# A helical minibinder on the strands and loops of a cupin

The surface covered by this binder was a largely hydrophobic face of β-strands on a cupin from Actinomycetes, bordered by loops that offered two tryptophans and a proline. The 74-residue minibinder lay across it with its first and fourth helices.

Target sequence: MGRLCGAGVVAGALVVGPGVASAQATPPDPGVVSTLVWKKKVWGNDLTLRRIRMPAGTSTGWHYHRGPVAAKVVKGTLSHFDSSCKSDGVYAAGGTLLEQWGSNNVHIGRNLGSGELVLEVLYAQPSGSPLAVDAPDPGCAFGNPGAATQPGTARPS

Starting binder sequence: MTEKEEGEWLWRLSKRFFGNSPEFNKVASKYSVPSDRKEFIKKAKEIIEEIKNPKLKEGMKDFLEIIEELFKDR

Backbone model:
């Protein structure tokens, strides 16, 4: 419980509860780094370009977007999977993909190669929206987030 | 992604950005969904020329420039 909320109690702890305890979201793997390249406002909407660097063997985790996303592969190869656990594309350097959006379009990008994968990703989201929303693993047997990540629970029991 | 899917996606993106403008909707309604990216760019330029609101026109030009830059072959 550690918690503690109430007048004067810290609510800055993680806890808020529902999102933490419910379906286990799958964030990007350790080592995946996203940096802002630029952000522009166009007719009241935000366009954000980010560069994502993904070490070999890492993934973006399962997620969806609240608006359109376009990605270009700068280096390496992106393997992309939808929530049916099927590949819906493999994109080498120079390749582009356009993602569907909405909470029913959960997907994952994986670096199955032996070197670094670099993406430039354009996000077209409503102002104030997160660029991606982490989602639970839909039950894929990749040996990756689908392996039911037990965060730090290599049980010592 | 097919060329047709790319044209349709770009059209949906533009409507997400500018579809809250009655002027954009009126002008864009004269055009069918583009069949590829090249056709999308052509239609977008034609729509921009017809837009009278200067801030909308500027925003649409900025948007098209970003799209052209992102999707050009390197």
């Amino acid at each position: 419980m550690g918690r503690l909320c109430g007048a004067g109690v810290v609510a800055g702890a993680l806890v808020v509860g529902p999102g933490v305890a419910s379906a286990q979201a799958t964030p990007p793997d350790p080592g995946v780094v996203s940096t802002l390249v630029w952000k522009k406002k166009v007719w009241g909407n935000d366009l954000t370009l980010r560069r994502i660097r993904m070490p070999a063997g890492t993934s973006t985790g399962w997620h969806y977007h609240r608006g359109p996303v376009a990605a270009k592969v700068v280096k390496g190869t992106l393997s992309h999977f939808d929530s049916s656990c099927k590949s819906d594309g493999v994109y080498a350097a120079g390749g582009t993909l356009l993602e569907q959006w909405g909470s029913n379009n959960v997907h994952i990008g994986r670096n199955l190669g032996s070197g670094e994968l670099v993406l430039e990703v354009l996000y077209a989201q409503p102002s104030g929206s997160p660029l991606a929303v982490d989602a639970p693993d839909p039950g894929c047997a990749f040996g990756n987030p689908g392996a039911a990540t037990q965060p730090g629970t290599a049980r010592p029991s | 992604m097919t060329e047709k899917e790319e044209g349709e996606w770009l059209w949906r993106l533009s409507k997400r950005f500018f579809g809250n403008s009655p002027e954009f909707n009126k002008v864009a309604s004269k055009y069918s969904v583009p069949s590829d990216r090249k056709e999308f760019i052509k239609k977008a330029k034609e729509i921009i020329e017809e837009i009278k609101n200067p801030k909308l026109k500027e925003g649409m030009k900025d948007f098209l420039e970003i799209i052209e830059e992102l999707f050009k072959d390197r």

The structures and every effect on binding described here came from a prediction model, so they are plausible estimates and not measurements.

In the starting design, helix 1 reached from the target's Leu98 and Trp101, past Pro68, to Val42 and Trp43. Helix 4 covered the target's strand residues Trp38, Leu47, Ala70 and Leu122. Each mutant was made from the running best and compared with it.

## Helix 1 and the target's loops

With tyrosine in place of the binder's Phe18, the first mutant was expected to be a weaker binder. Phe18 had rested against the target's Val42 and Trp43, whereas the mutant could not be placed reliably. Tyrosine adds only a hydroxyl, so this hydrophobic spot may have lacked room or a partner for a polar group.

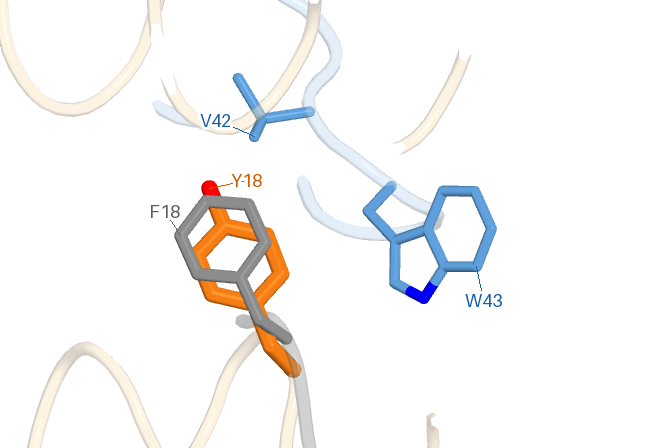
Tyrosine (orange) in place of the binder's Phe18 (gray), with the target's Val42 and Trp43 in blue. The close-ups each come from a single predicted structure, whose polar contacts are dashed; the text follows the consensus of the predictions, so the two can differ.

Isoleucine in place of Phe18 also gave a weaker predicted binder, again without a dependable pose. Hydrophobicity alone was apparently not enough: a shorter, branched side chain probably could not meet the target's Val42 and Trp43 as the flat ring had.

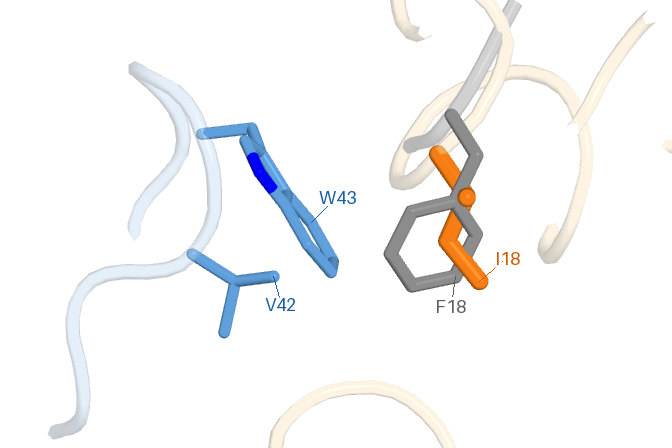
Isoleucine in place of Phe18, beside the target's Val42 and Trp43.

A weaker binder was expected from tryptophan in place of Arg12. The arginine had lain against the target's Trp101, and no clear arrangement emerged for the mutant. Two indoles can stack, but a large rigid ring may have fitted this site less easily than a flexible chain.

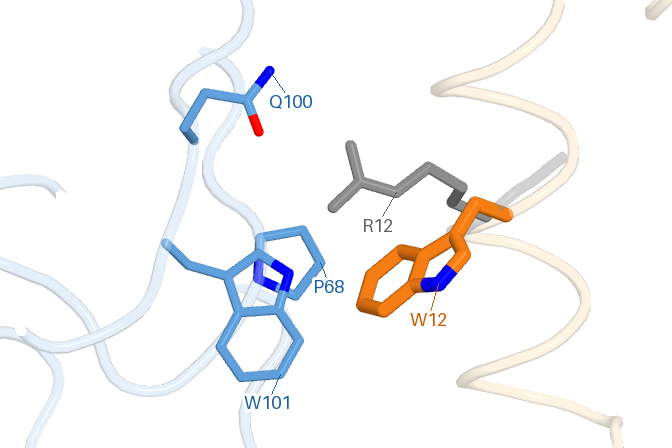
Tryptophan in place of Arg12, near the target's Pro68, Gln100 and Trp101.

Proline in place of Leu13 was predicted to weaken binding. Leucine had touched the target's Pro68, while the mutant's position was uncertain. Proline lacks the amide hydrogen a helix needs, so it plausibly distorted helix 1 and disturbed the contacts on either side.

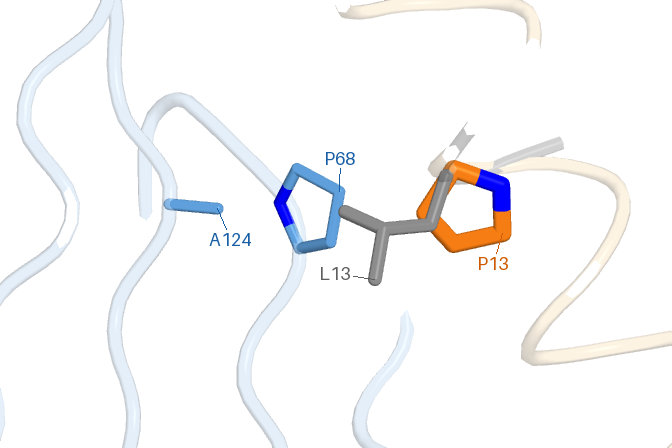
Proline in place of Leu13, with the target's Pro68 and Ala124.

Threonine in place of Arg16 left expected binding about unchanged, and was not kept. Arginine had hydrogen-bonded to the backbone of the target's Arg66 and leaned on Pro68 and Pro126. Threonine retained only the Pro68 contact, which suggested that the others contributed little.

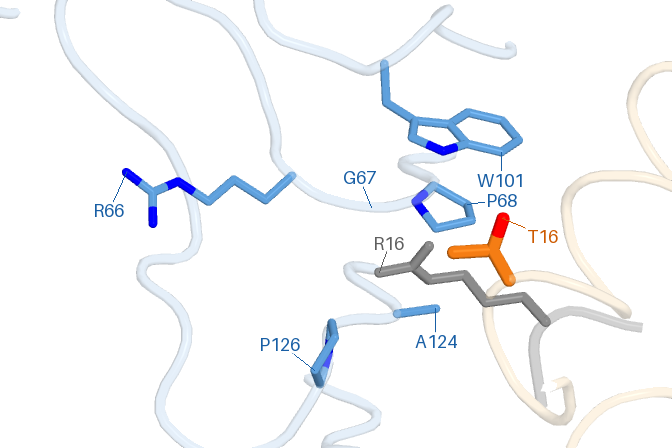
Threonine in place of Arg16, near the target's Arg66, Pro68 and Pro126.

The mutant with histidine in place of Trp9 was expected to be a weaker binder. Tryptophan had spanned the target's Pro68, Val69, Leu98 and Trp101 and donated a hydrogen bond to the Glu99 backbone. Histidine yielded no trustworthy pose, and presumably its smaller, more polar ring could not cover the same patch.

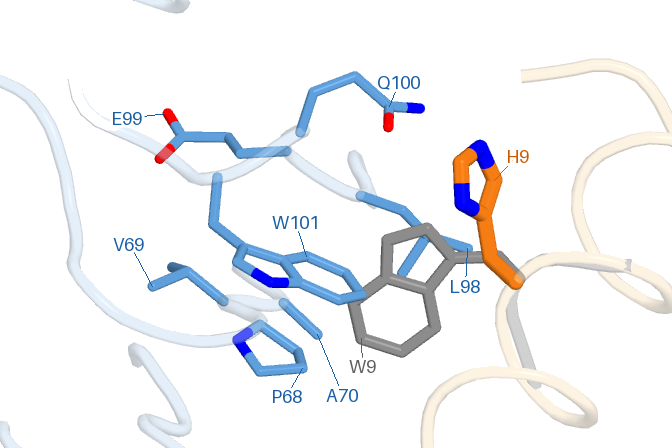
Histidine in place of Trp9, overlaid on the earlier pose, with the target's Pro68, Val69, Leu98, Glu99 and Trp101.

Tyrosine in place of Arg12, together with phenylalanine in place of Ser21, made a weaker binder in the prediction. The original residues had touched the target's Trp101 and Trp43, respectively. With both replaced and the complex poorly defined, the loss could not be assigned to either.

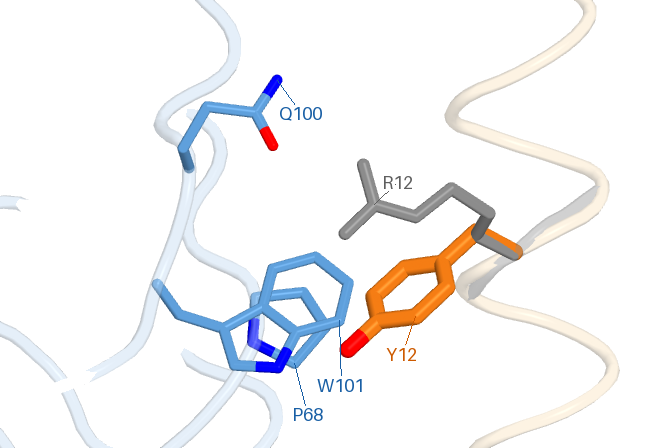
Tyrosine in place of Arg12, overlaid on the earlier pose, near the target's Pro68, Gln100 and Trp101.

Phenylalanine in place of Trp9 was likewise expected to bind more weakly, and its placement was unreliable. Taken with histidine, this suggested that the site needed the whole indole, with its broad surface and perhaps its hydrogen bond to the target's Glu99. The starting design remained the running best.

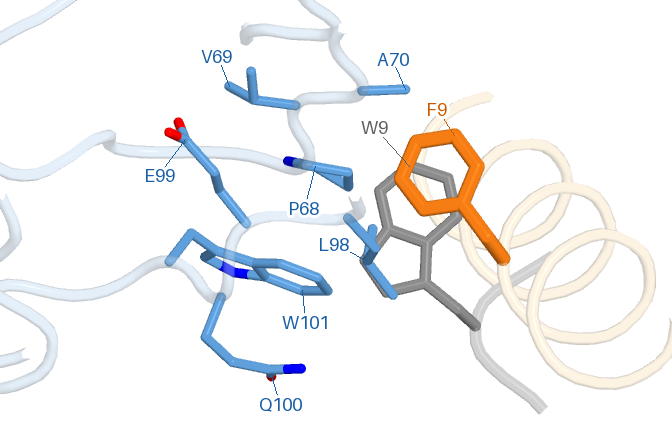
Phenylalanine in place of Trp9, among the target's Pro68, Val69, Leu98, Glu99 and Trp101.

## Helix 4 on the strands

With phenylalanine in place of the binder's Leu70, the mutant was expected to be a far stronger binder, and it became the running best. Leucine had reached the target's Ala70 and Leu122. Phenylalanine kept both and extended to the target's Leu49, Ala71 and Lys72, while its backbone hydrogen-bonded to that lysine. The small side chain of the target's Ala70 probably left a shallow hollow that a ring filled better than leucine did.

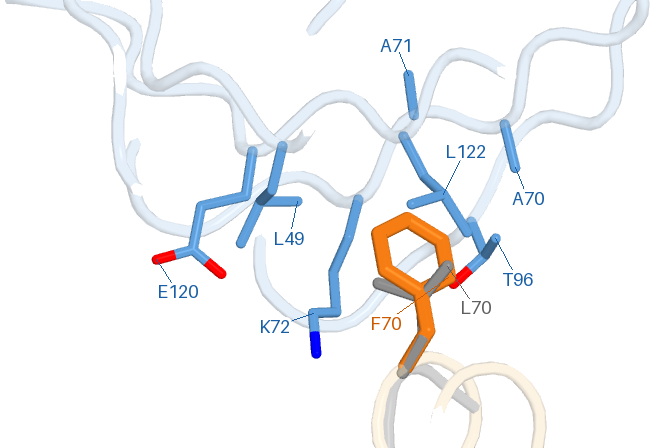
Phenylalanine in place of the binder's Leu70, against the target's Leu49, Ala70, Ala71, Lys72 and Leu122.

## The rim at Trp43, Thr96 and Trp101 of the target

Tyrosine in place of Ser21, combined with aspartate in place of Arg74, gave a far weaker predicted binder and was dropped. Tyrosine lay against the target's Trp43, which serine had only grazed, but aspartate lost arginine's contact with the target's Thr96. The binder's Asn20 also lost its hydrogen bond to Trp43, and its Phe71 came away from Thr96. New contacts from the binder's Lys55 and Asp62 to the target's Trp43 and Val42 evidently did not compensate. Either replacement might have shifted how the binder sat.

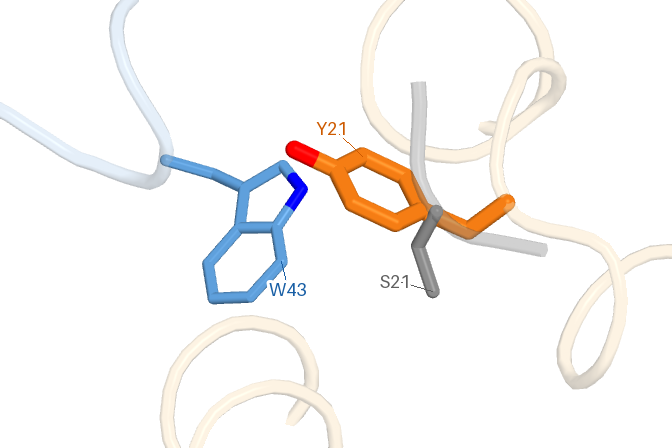
Tyrosine in place of Ser21, beside the target's Trp43.

Glutamine in place of Arg12 made no appreciable difference to expected binding, so arginine stayed. It had been hydrogen-bonding to the target's Gln100 and resting on Trp101, whereas glutamine only brushed Trp101. The binder's Trp9 and Phe71 also lost touch with the target's Trp101 and Thr96, respectively. Arginine's contacts thus seemed dispensable, pointing to bulk as the earlier trouble with tryptophan.

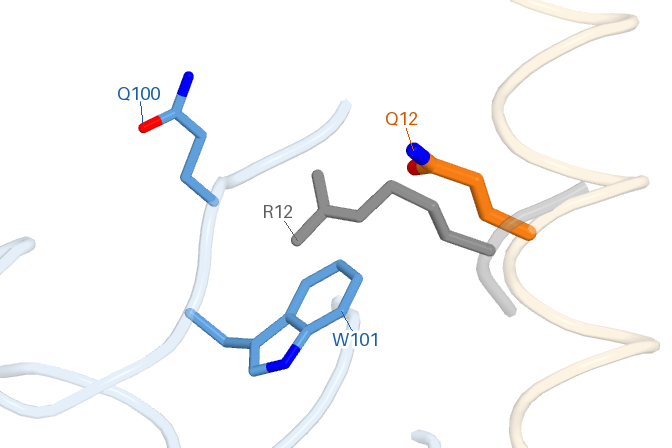
Glutamine in place of Arg12, with the target's Gln100 and Trp101.

## Helix 1 between the target's Pro68 and Asn45

A mutant carrying isoleucine in place of Arg16 and tyrosine in place of Phe17 was expected to bind about as well as the running best, and was not carried forward. Isoleucine gave up the hydrogen bond to the target's Arg66 but touched Pro68 and Trp101. Tyrosine kept the ring's contacts with the target's Val42, Asn45, Leu47 and Ala124, and a hydrogen bond to the Asp46 backbone appeared as the one to Asn45 went. These exchanges may have cancelled out, or each may have mattered little.

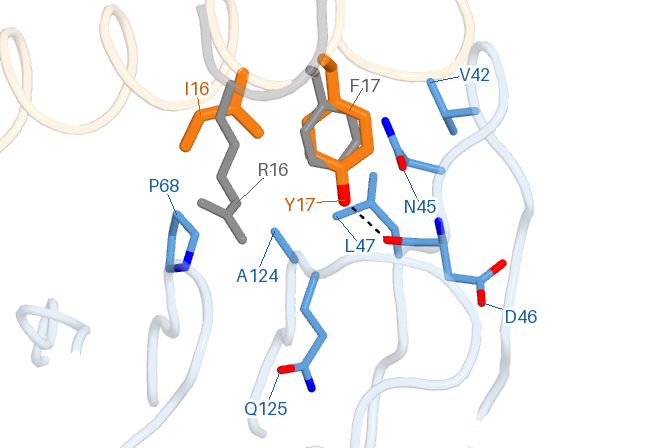
Isoleucine in place of Arg16 and tyrosine in place of Phe17, near the target's Val42, Asn45, Asp46, Leu47 and Pro68.

Methionine in place of Leu13 was expected to make a stronger binder, and this mutant became the running best. Both side chains touched the target's Pro68, so the local contacts did not explain the gain. Farther away, the binder's Asp62 formed a salt bridge with the target's Lys40, while its Phe71 left the target's Thr96. A small resettling of the binder may have contributed.

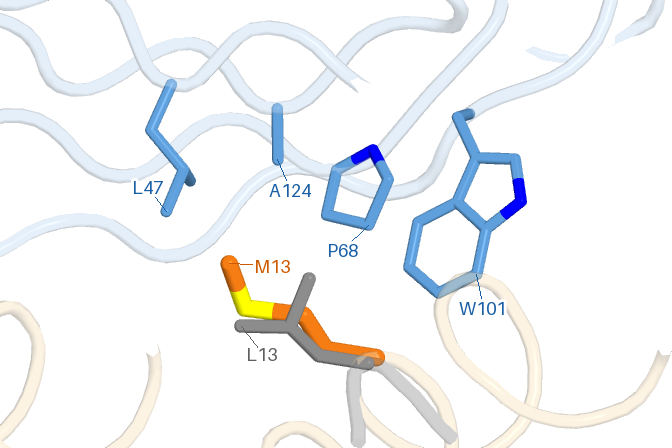
Methionine in place of Leu13, with the target's Leu47, Pro68, Trp101 and Ala124.

Lysine in place of Arg16, along with valine in place of Phe17, produced a stronger predicted binder, and both replacements were carried forward. Lysine reproduced arginine's hydrogen bond to the target's Arg66 backbone and its contacts with Pro68 and Trp101. Valine kept the contact and backbone hydrogen bond with the target's Asn45 but no longer reached Val42, Leu47 or Ala124, and the binder's Ser21 settled against the target's Trp43. A smaller residue may have let the neighbouring loop sit closer, although neither replacement was tested alone.

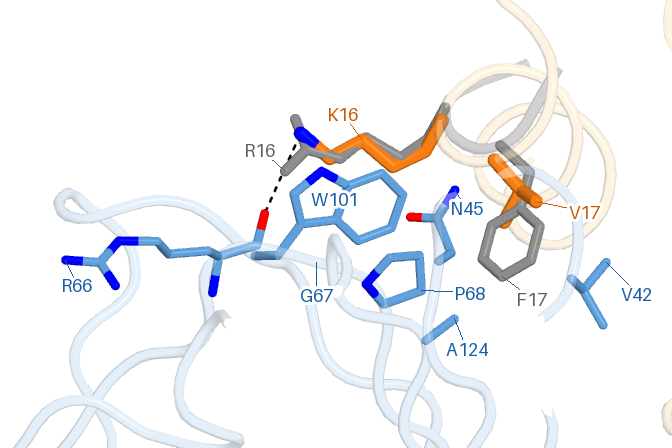
Lysine in place of Arg16 and valine in place of Phe17, near the target's Val42, Asn45, Arg66, Pro68 and Trp101.

## Helix 4 at the target's Trp38 and Trp43

Predicted binding stayed level with valine in place of both Leu56 and Ile66 of the binder, and neither was kept. Position 56 still met the target's Trp43, and position 66 still met its Trp38, Leu47 and Leu122. Slightly shorter hydrophobic side chains apparently sufficed.

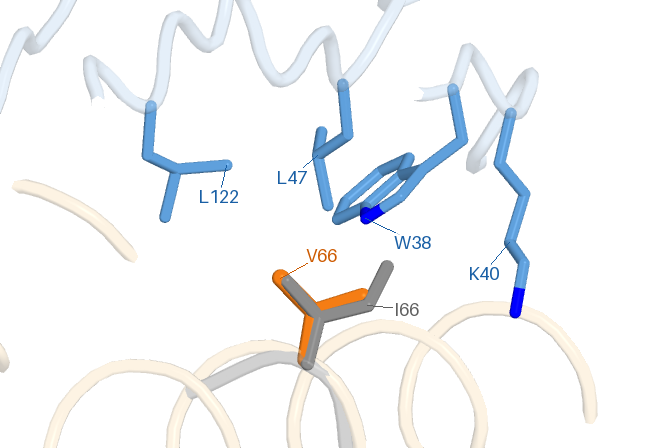
Valine in place of the binder's Ile66, with the target's Trp38, Lys40, Leu47 and Leu122.

## Around the target's Pro68

Leucine in place of Lys16 was expected to be neither stronger nor weaker as a binder, and lysine stayed. The hydrogen bond to the target's Arg66 disappeared while contacts with Pro68 and Trp101 remained. As with threonine and isoleucine, the bond seemed optional, perhaps because water could satisfy that backbone equally well.

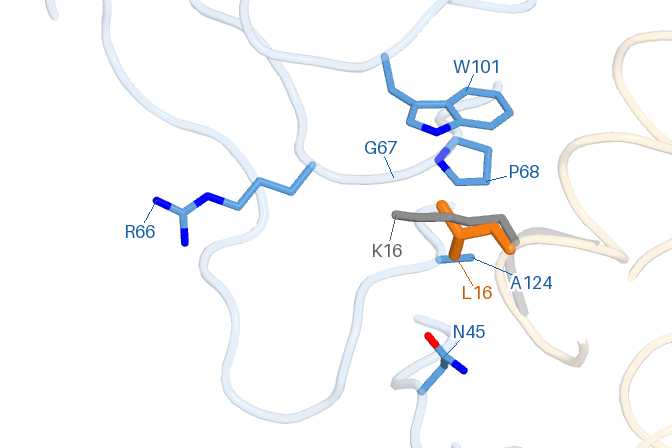
Leucine in place of Lys16, near the target's Arg66, Pro68 and Trp101.

Serine in place of Met13 gave a comparable predicted binder, leaving the running best as it was. Serine still touched the target's Pro68, and the binder's Trp9 gained a contact with the target's Ala70. Methionine's advantage over leucine was therefore unlikely to have come from hydrophobic bulk. Relief from leucine's branched shape was one possible reading.

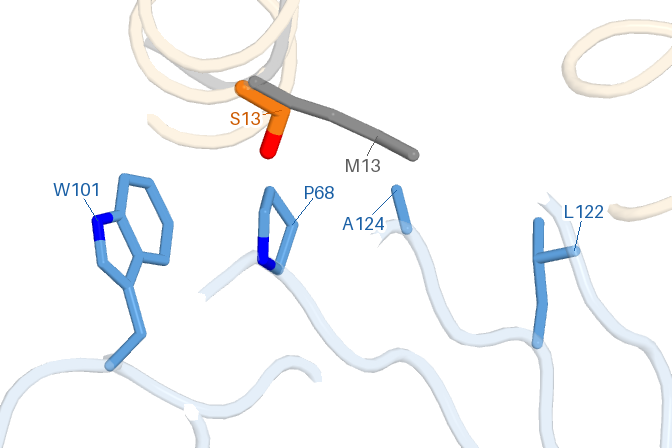
Serine in place of Met13, with the target's Pro68, Trp101, Leu122 and Ala124.

## The whole interface

The best design overall carried methionine in place of Leu13, lysine in place of Arg16, valine in place of Phe17 and phenylalanine in place of Leu70. It was expected to be a far stronger binder than the start, and its interface was modelled with confidence.

Final binder sequence: MTEKEEGEWLWRMSKKVFGNSPEFNKVASKYSVPSDRKEFIKKAKEIIEEIKNPKLKEGMKDFLEIIEEFFKDR

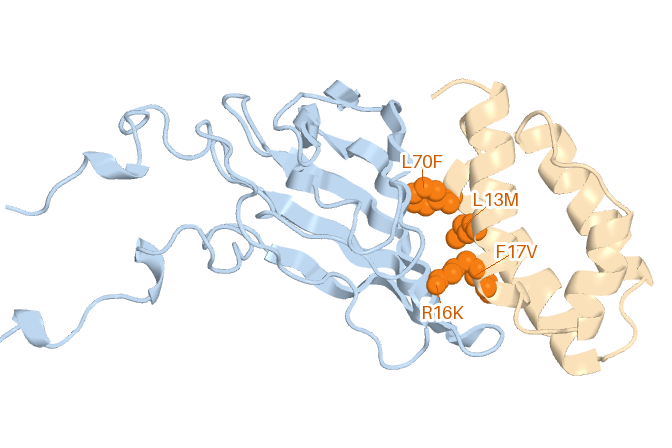
The final complex, with the target in pale blue, the binder in pale orange and the side chains that differ from the start as orange spheres.

The predictions favored three aromatic anchors on the binder: tryptophan at position 9 over the target's Pro68, Val69 and Leu98, phenylalanine at 18 against its Val42 and Trp43, and phenylalanine at 70 over its Leu49, Ala70 and Leu122. Aliphatic side chains served at binder positions 56 and 66, where valines were enough.

Between the anchors of helix 1, the preferences were looser. Position 12 accepted arginine or glutamine, position 13 did best with methionine or serine, and position 16 took varied side chains that all reached the target's Pro68. Valine at 17 was favored in company with lysine at 16.

The predictions argued against smaller rings at binder position 9, tyrosine or isoleucine at 18, tryptophan at 12 and proline at 13 within the helix. Aromatic residues at 21, tyrosine at 12 and aspartate at 74 also looked worth avoiding, though they appeared only in double mutants.